# Nanobody mutations against a Hymenobacter FCP1 homology domain

A phenylalanine on a helix, touched by all three CDRs of the starting nanobody, marks this site on an FCP1 homology domain-containing protein from Hymenobacter. All structures here, and every gain or loss in binding, are computed rather than measured.

Target sequence, possibly one domain of the protein: MIKLYLDIDGVLLTAKHTQAAVGVDAFVDFVTSQFDCYWLTTHCKGDSATALRYVAQFLEPTTVEKLRKAVQPTNWDTLKTEAIDMRSAFYWLDDRPLPVEVAQLRARGVQSRLLL

Starting nanobody: QVQLQESGGGLVMTGGSLRLSCAVSGRTSSLFLVAWFRQAPGKEREFVSGMFWAVGSTYSADSVKDRFTISRDKTKNTVYLQMNSLKPEDTAVYYCAATSKLIPLGGTGPEQYDYWGQGTQVTVSS

This is the structural model for those sequences.
Amino acid sequence: MIKLYLDIDGVLLTAKHTQAAVGVDAFVDFVTSQFDCYWLTTHCKGDSATALRYVAQFLEPTTVEKLRKAVQPTNWDTLKTEAIDMRSAFYWLDDRPLPVEVAQLRARGVQSRLLL
Amino acid sequence: QVQLQESGGGLVMTGGSLRLSCAVSGRTSSLFLVAWFRQAPGKEREFVSGMFWAVGSTYSADSVKDRFTISRDKTKNTVYLQMNSLKPEDTAVYYCAATSKLIPLGGTGPEQYDYWGQGTQVTVSS
Repeated sequence: MIKLYLDIDGVLLTAKHTQAAVGVDAFVDFVTSQFDCYWLTTHCKGDSATALRYVAQFLEPTTVEKLRKAVQPTNWDTLKTEAIDMRSAFYWLDDRPLPVEVAQLRARGVQSRLLL
Repeated sequence: QVQLQESGGGLVMTGGSLRLSCAVSGRTSSLFLVAWFRQAPGKEREFVSGMFWAVGSTYSADSVKDRFTISRDKTKNTVYLQMNSLKPEDTAVYYCAATSKLIPLGGTGPEQYDYWGQGTQVTVSS
């Protein structure tokens, strides 16, 4: 199964006026059934609890439960790329990756795996 | 490499129903999302309803979610839009669109879609 690294803001929730993205329930159903999902977000550094508490403020309980069961935590310090298994088949969904993170993907020939 | 062909448009009375069809052909295994958009005269193209191709999960714009249903027939690679309780405000050209890109935020922007049909006219009269 392809790995999918998920941010929250700008991906599951709207960035400026925070609310559930249109179609997020269908999107979560799709990605949790089709990918090996990982949190890659400032709301998750080693543990999913903060990310789940955050999305629970905006998403339906059944969708939060799908995320709880299917999305694994990551641990990273400075750059999200620290947590990505660059040798795997993966995608990364993020609306605002740092320029240095993009450069690291490019240097490894995997920039096309980043989906904005 | 994907072609879309809409059909089923026409004239219908207020309160009536209509089912649009979108025949999807070509390299359909690469699709992530198929959607209906509409464009009324003098307005921008707006999202109506969408479906994640592999799993069949659907979502719709708030303005139509109680009246319109997107569905599909996997055996014919055909996507449908069932429109019930039609109003004059639903008068528009309806477009089928598809993309093979994984899109965050549900894919409600027309710029996010790679493939488009030619459109089918729906006219709702009083």

Numbering is sequential along each chain, not by an antibody scheme. The phenylalanine is target F30. Each step mutates the working design, the best nanobody so far.

## 1. L31N

L31N in CDR1 gives a much better predicted binder and is kept. Leucine has no steady target contact, whereas asparagine packs against target F30, which binder F32 stops touching. This exchange alone does not explain so large a gain.

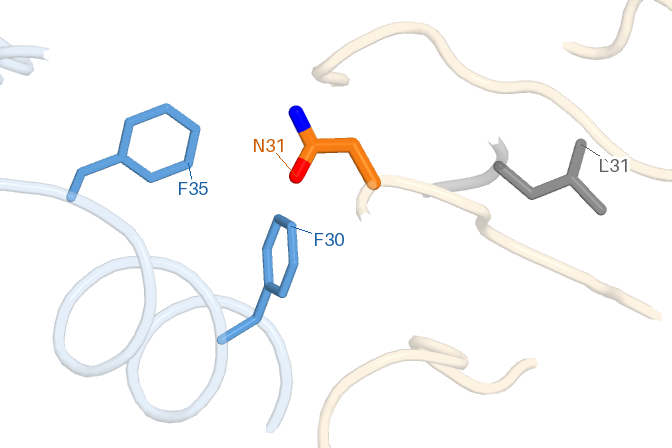
L31N near target F30 and F35, with the old binder laid onto the new pose (old side chain gray, new orange, target blue). Here and below, any dashes link polar atoms that lie close in one sampled model; the description keeps to bonds found in a majority of the models.

## 2. F52Y/P104Y

With F52Y/P104Y, computed binding goes up, and both mutations are carried forward. In CDR2, Y52 keeps phenylalanine's contacts with target A26, F27 and F30. In CDR3, proline touches target V11 and L93; Y104 adds F27, L115 and L116 and hydrogen-bonds to the backbone of the last two. Tyrosine plausibly suits this mix of hydrophobic side chains and accessible backbone, though neither mutation is tested alone.

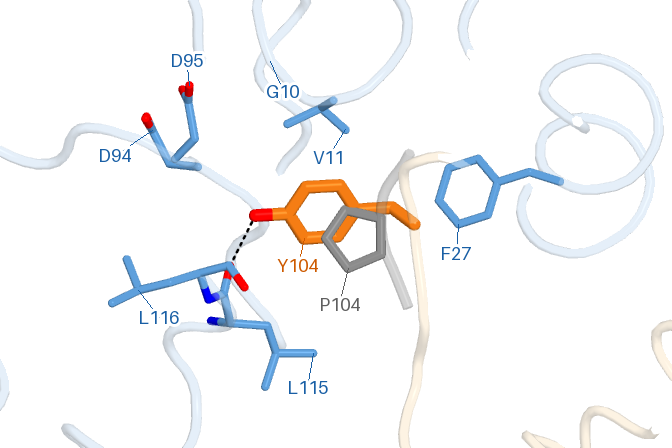
P104Y with target V11, F27, L115 and L116.

## 3. N31L/Y104F

N31L/Y104F is computed to be strongly unfavorable. Binder position 31 loses its light touch on target F30 and F35. Lacking the hydroxyl, F104 loses both backbone hydrogen bonds and its packing on target F27 and L115, while gaining G10. Both mutations may contribute, since the first reverses step 1.

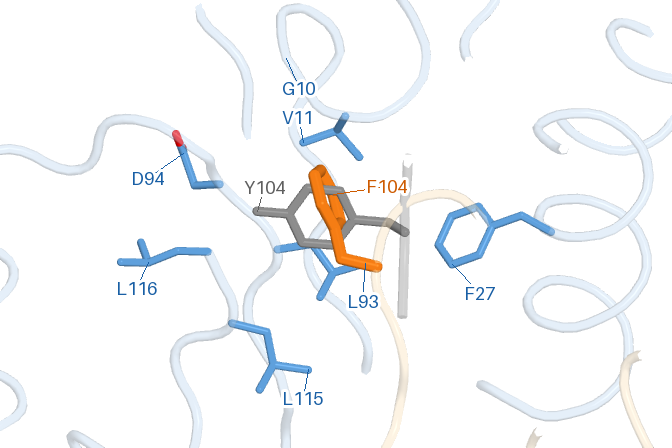
Y104F with target G10, V11, L93 and L116.

## 4. Y59M

The Y59M variant is expected to be a weaker binder. In CDR2, tyrosine covers target G23 and A26, but methionine reaches only G23. A flat ring probably lies better over these small residues than a flexible chain.

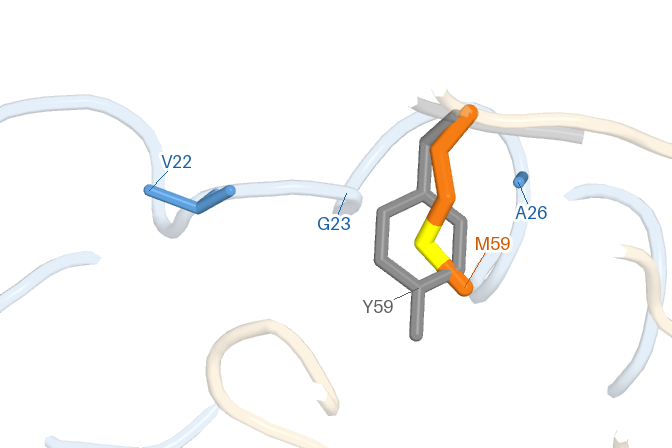
Y59M with target V22, G23 and A26.

## 5. Y59W/I103V

Computed binding falls steeply with Y59W/I103V, and no reliable pose emerges. Tryptophan may be too bulky for tyrosine's place over target G23 and A26. Binder I103 only grazes target F27, but its shortening could also be responsible.

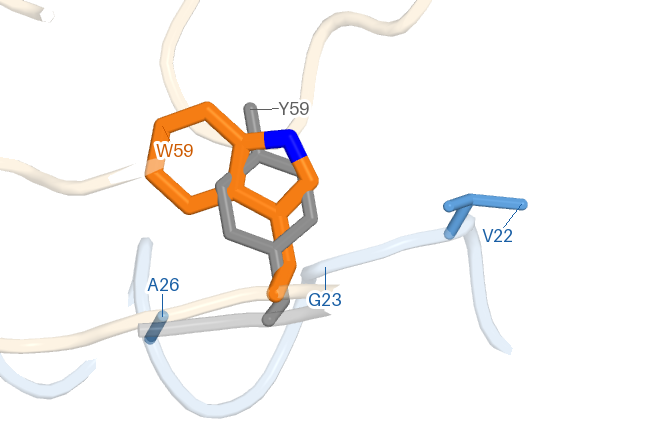
Y59W near target V22, G23 and A26, with the variant laid onto the earlier pose.

## 6. L102V/Y104F

L102V/Y104F makes a poorer predicted binder. In CDR3, L102 packs against target F30, F35, L93 and L115; the shorter valine keeps only L115 and adds Y91. F104 again lacks the backbone hydrogen bonds, and it loses target V11 and L116. Either mutation could account for the decline.

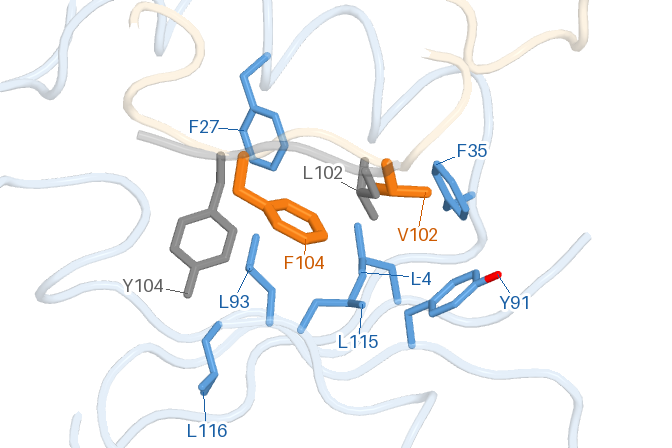
L102V/Y104F with target F35, Y91, L93 and L115.

## 7. L102M

L102M is expected to be a much weaker binder. Methionine keeps target F35 and L115 and reaches L4, but gives up F30 and L93. Binder Y104 also loses its hydrogen bond to target L115. Leucine's branched shape appears to matter beyond hydrophobicity alone.

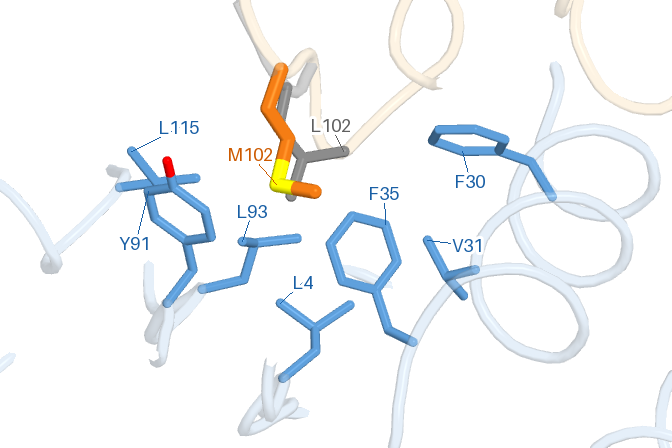
L102M with target L4, F30, F35 and L115.

## 8. S30R

S30R in CDR1 is computed to be favorable and joins the working design. Serine only brushes target F30 and Q34, while arginine packs against Q34. Its longer reach probably helps at this polar helix residue, although no salt bridge appears and binder L102 loses contact with target F30.

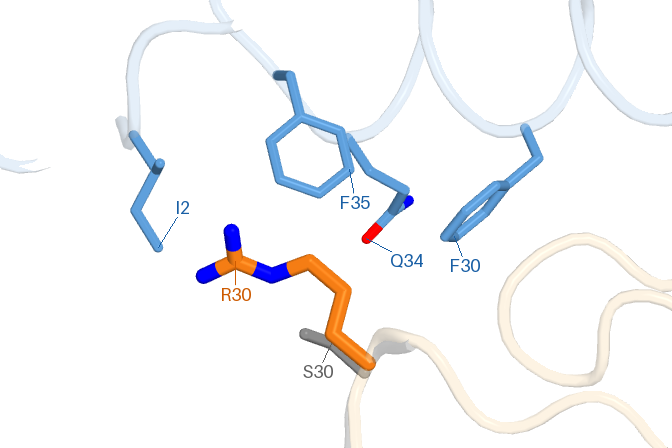
S30R with target I2, F30, Q34 and F35.

## 9. I103L

Under I103L, computed binding goes down. Both isomers make only marginal contact with target F27, and binder R30 even gains target I2. The contacts do not explain the loss; isoleucine may help shape CDR3.

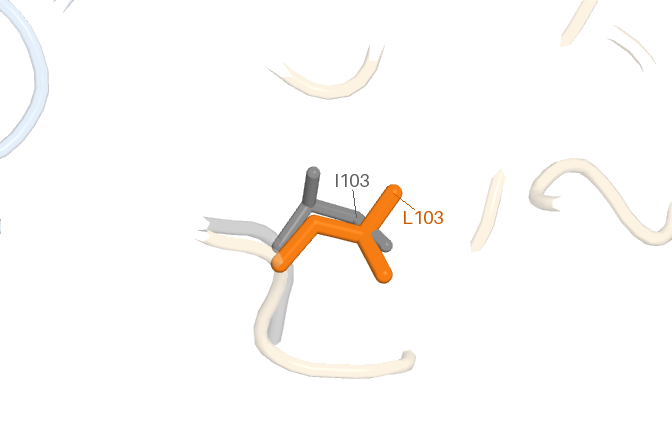
I103L, with no target residue close enough to draw.

## 10. Y52W/V55L

Y52W/V55L yields a far poorer predicted binder, without a dependable pose. Binder Y52 rests on target A26, F27 and F30, and V55 on F30 and Q34. Enlarging both may crowd the helix, but their effects cannot be separated.

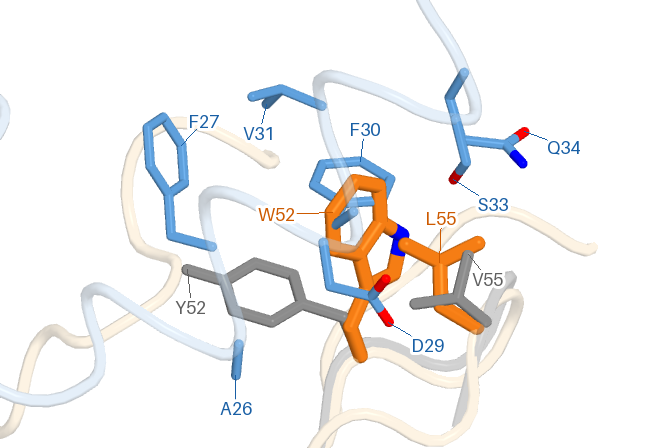
Y52W/V55L near target A26, F27, F30 and Q34, with the variant laid onto the earlier pose.

## 11. G106Y

G106Y is computed to be highly unfavorable and leaves the pose uncertain. In the working design, this CDR3 glycine forms a backbone-to-backbone hydrogen bond with target V22. That close approach probably needs glycine's flexibility or its lack of a side chain.

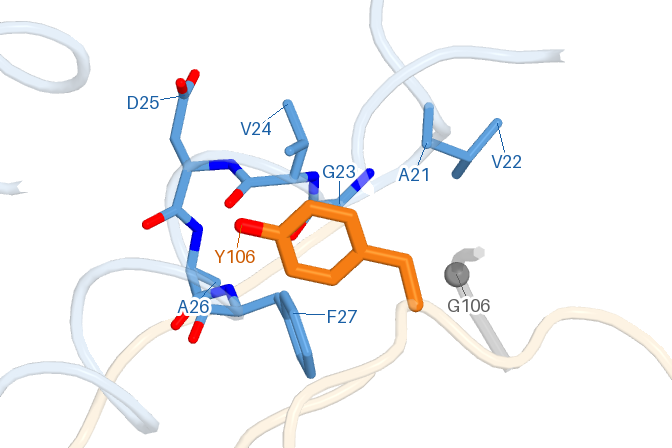
G106Y near target A21, V22 and G23, with the variant laid onto the earlier pose.

## 12. S57I/G106M

For S57I/G106M, computed binding drops sharply, and the complex cannot be modelled with confidence. In CDR2, S57 packs against target A26 and D29 and hydrogen-bonds to D29, which isoleucine's side chain cannot do. Methionine also replaces the glycine beside target V22, so either change could be at fault.

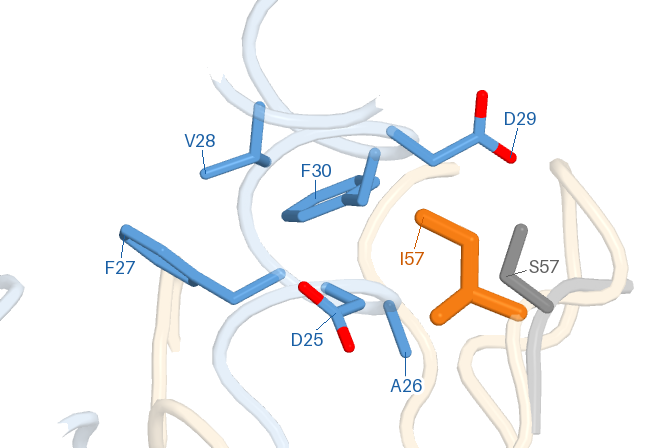
S57I near target A26 and D29, with the variant laid onto the earlier pose.

## 13. Y52M

The Y52M nanobody is a much poorer predicted binder and adopts a different pose. Tyrosine's packing on target A26, F27 and F30 gives way to glancing methionine contacts with F35 and L115. A six-membered ring here, whether phenylalanine or tyrosine, seems to anchor CDR2 on the helix.

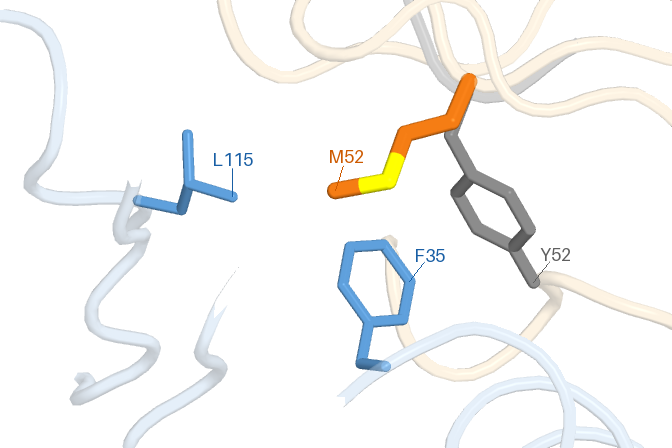
Y52M near target F35 and L115, with the old binder laid onto the new pose.

## 14. V55I/Y59Q

V55I/Y59Q is expected to be a far weaker binder, with no trustworthy pose. Isoleucine adds bulk where valine meets target F30 and Q34, and glutamine removes the ring that now lies on target V22 and G23. Neither effect is isolated.

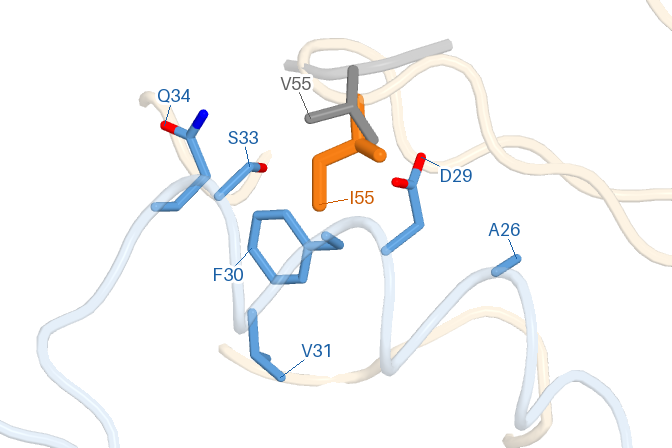
V55I near target F30 and Q34, with the variant laid onto the earlier pose.

## 15. S57T

Computed binding goes down with S57T. Threonine still packs against target A26 and D29, but hydrogen-bonds to the A26 backbone instead of D29. The added methyl may turn the hydroxyl away from its better partner.

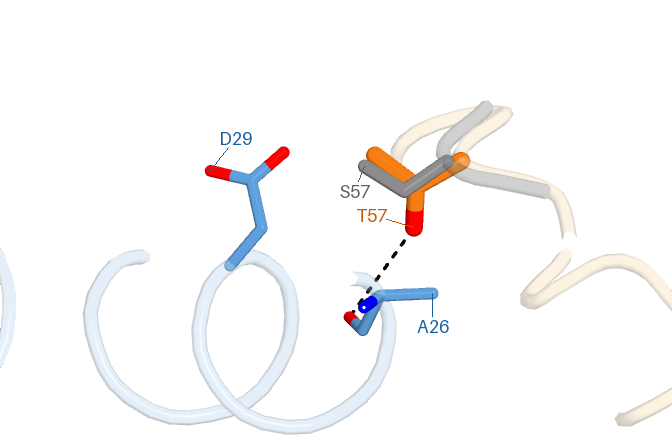
S57T with target A26 and D29.

## 16. S57E

S57E is computed to be very unfavorable. Glutamate keeps the packing on target A26 and D29 but loses the hydrogen bond and brings a negative charge close to D29, making repulsion a likely cause. Binder A54 also loses contact with target Q34.

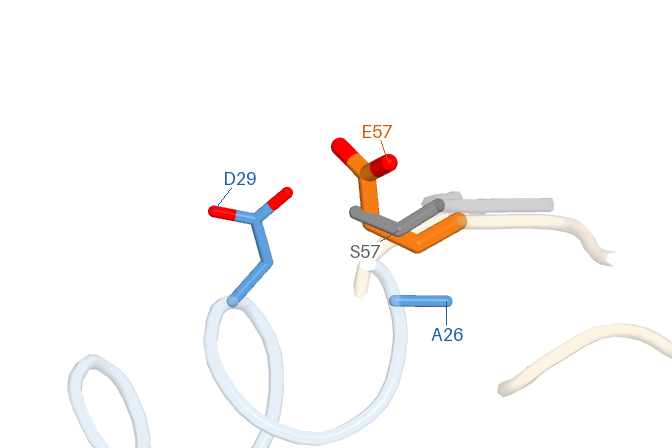
S57E with target A26 and D29.

## 17. Y59R

Y59R gives a poorer predicted binder. Arginine only skims target V22 and G23, where tyrosine packs. Nearby contacts shift: binder Y104 trades packing on target V11 for a hydrogen bond to its backbone, and L102 exchanges target L93 for F30. As with methionine, a flexible chain seems a poor substitute for the ring.

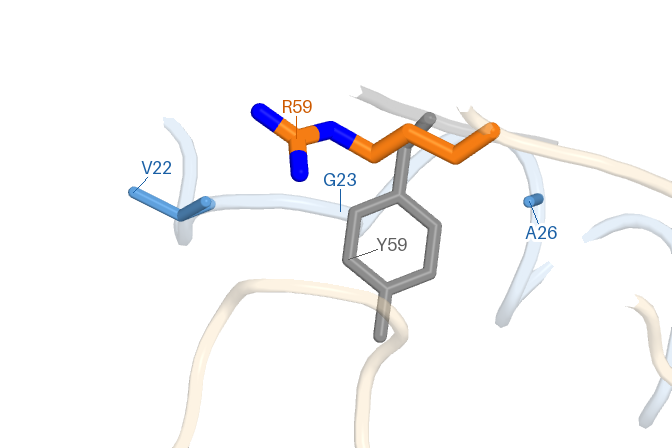
Y59R with target V22, G23 and A26.

## What the target favors

The best design, reached at step 8, carries S30R/L31N/F52Y/P104Y. It has a confidently modelled interface and is expected to be a much stronger binder than the starting nanobody.

Final sequence: QVQLQESGGGLVMTGGSLRLSCAVSGRTSRNFLVAWFRQAPGKEREFVSGMYWAVGSTYSADSVKDRFTISRDKTKNTVYLQMNSLKPEDTAVYYCAATSKLIYLGGTGPEQYDYWGQGTQVTVSS

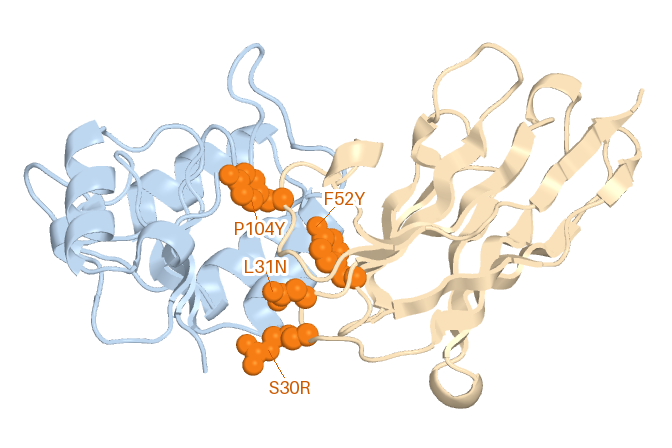
The final complex, with the target pale blue, the binder pale orange and the side chains that differ from the start as orange spheres.

Along the target helix, the predictions favor an aromatic ring at binder position 52 against A26, F27 and F30, small residues at 54 and 55 against F30 and Q34, and serine at 57 to bond with D29. In CDR1 they favor arginine at 30, reaching target Q34, and asparagine at 31, whose role is less clear.

On the target's strand and loops, they favor leucine at binder position 102 against F35, L93 and L115, and tyrosine at 104, which combines hydrophobic packing with hydrogen bonds to the L115 and L116 backbone. Binder Y59 and G106 suit the loop around target V22, and isoleucine is preferred to leucine at 103.

The predictions argue against a negative charge beside target D29, a bulky side chain at binder position 106, and flexible chains in place of binder Y52, Y59 or L102. Larger residues at 52, 55 and 59 also fare poorly, though only in paired mutations.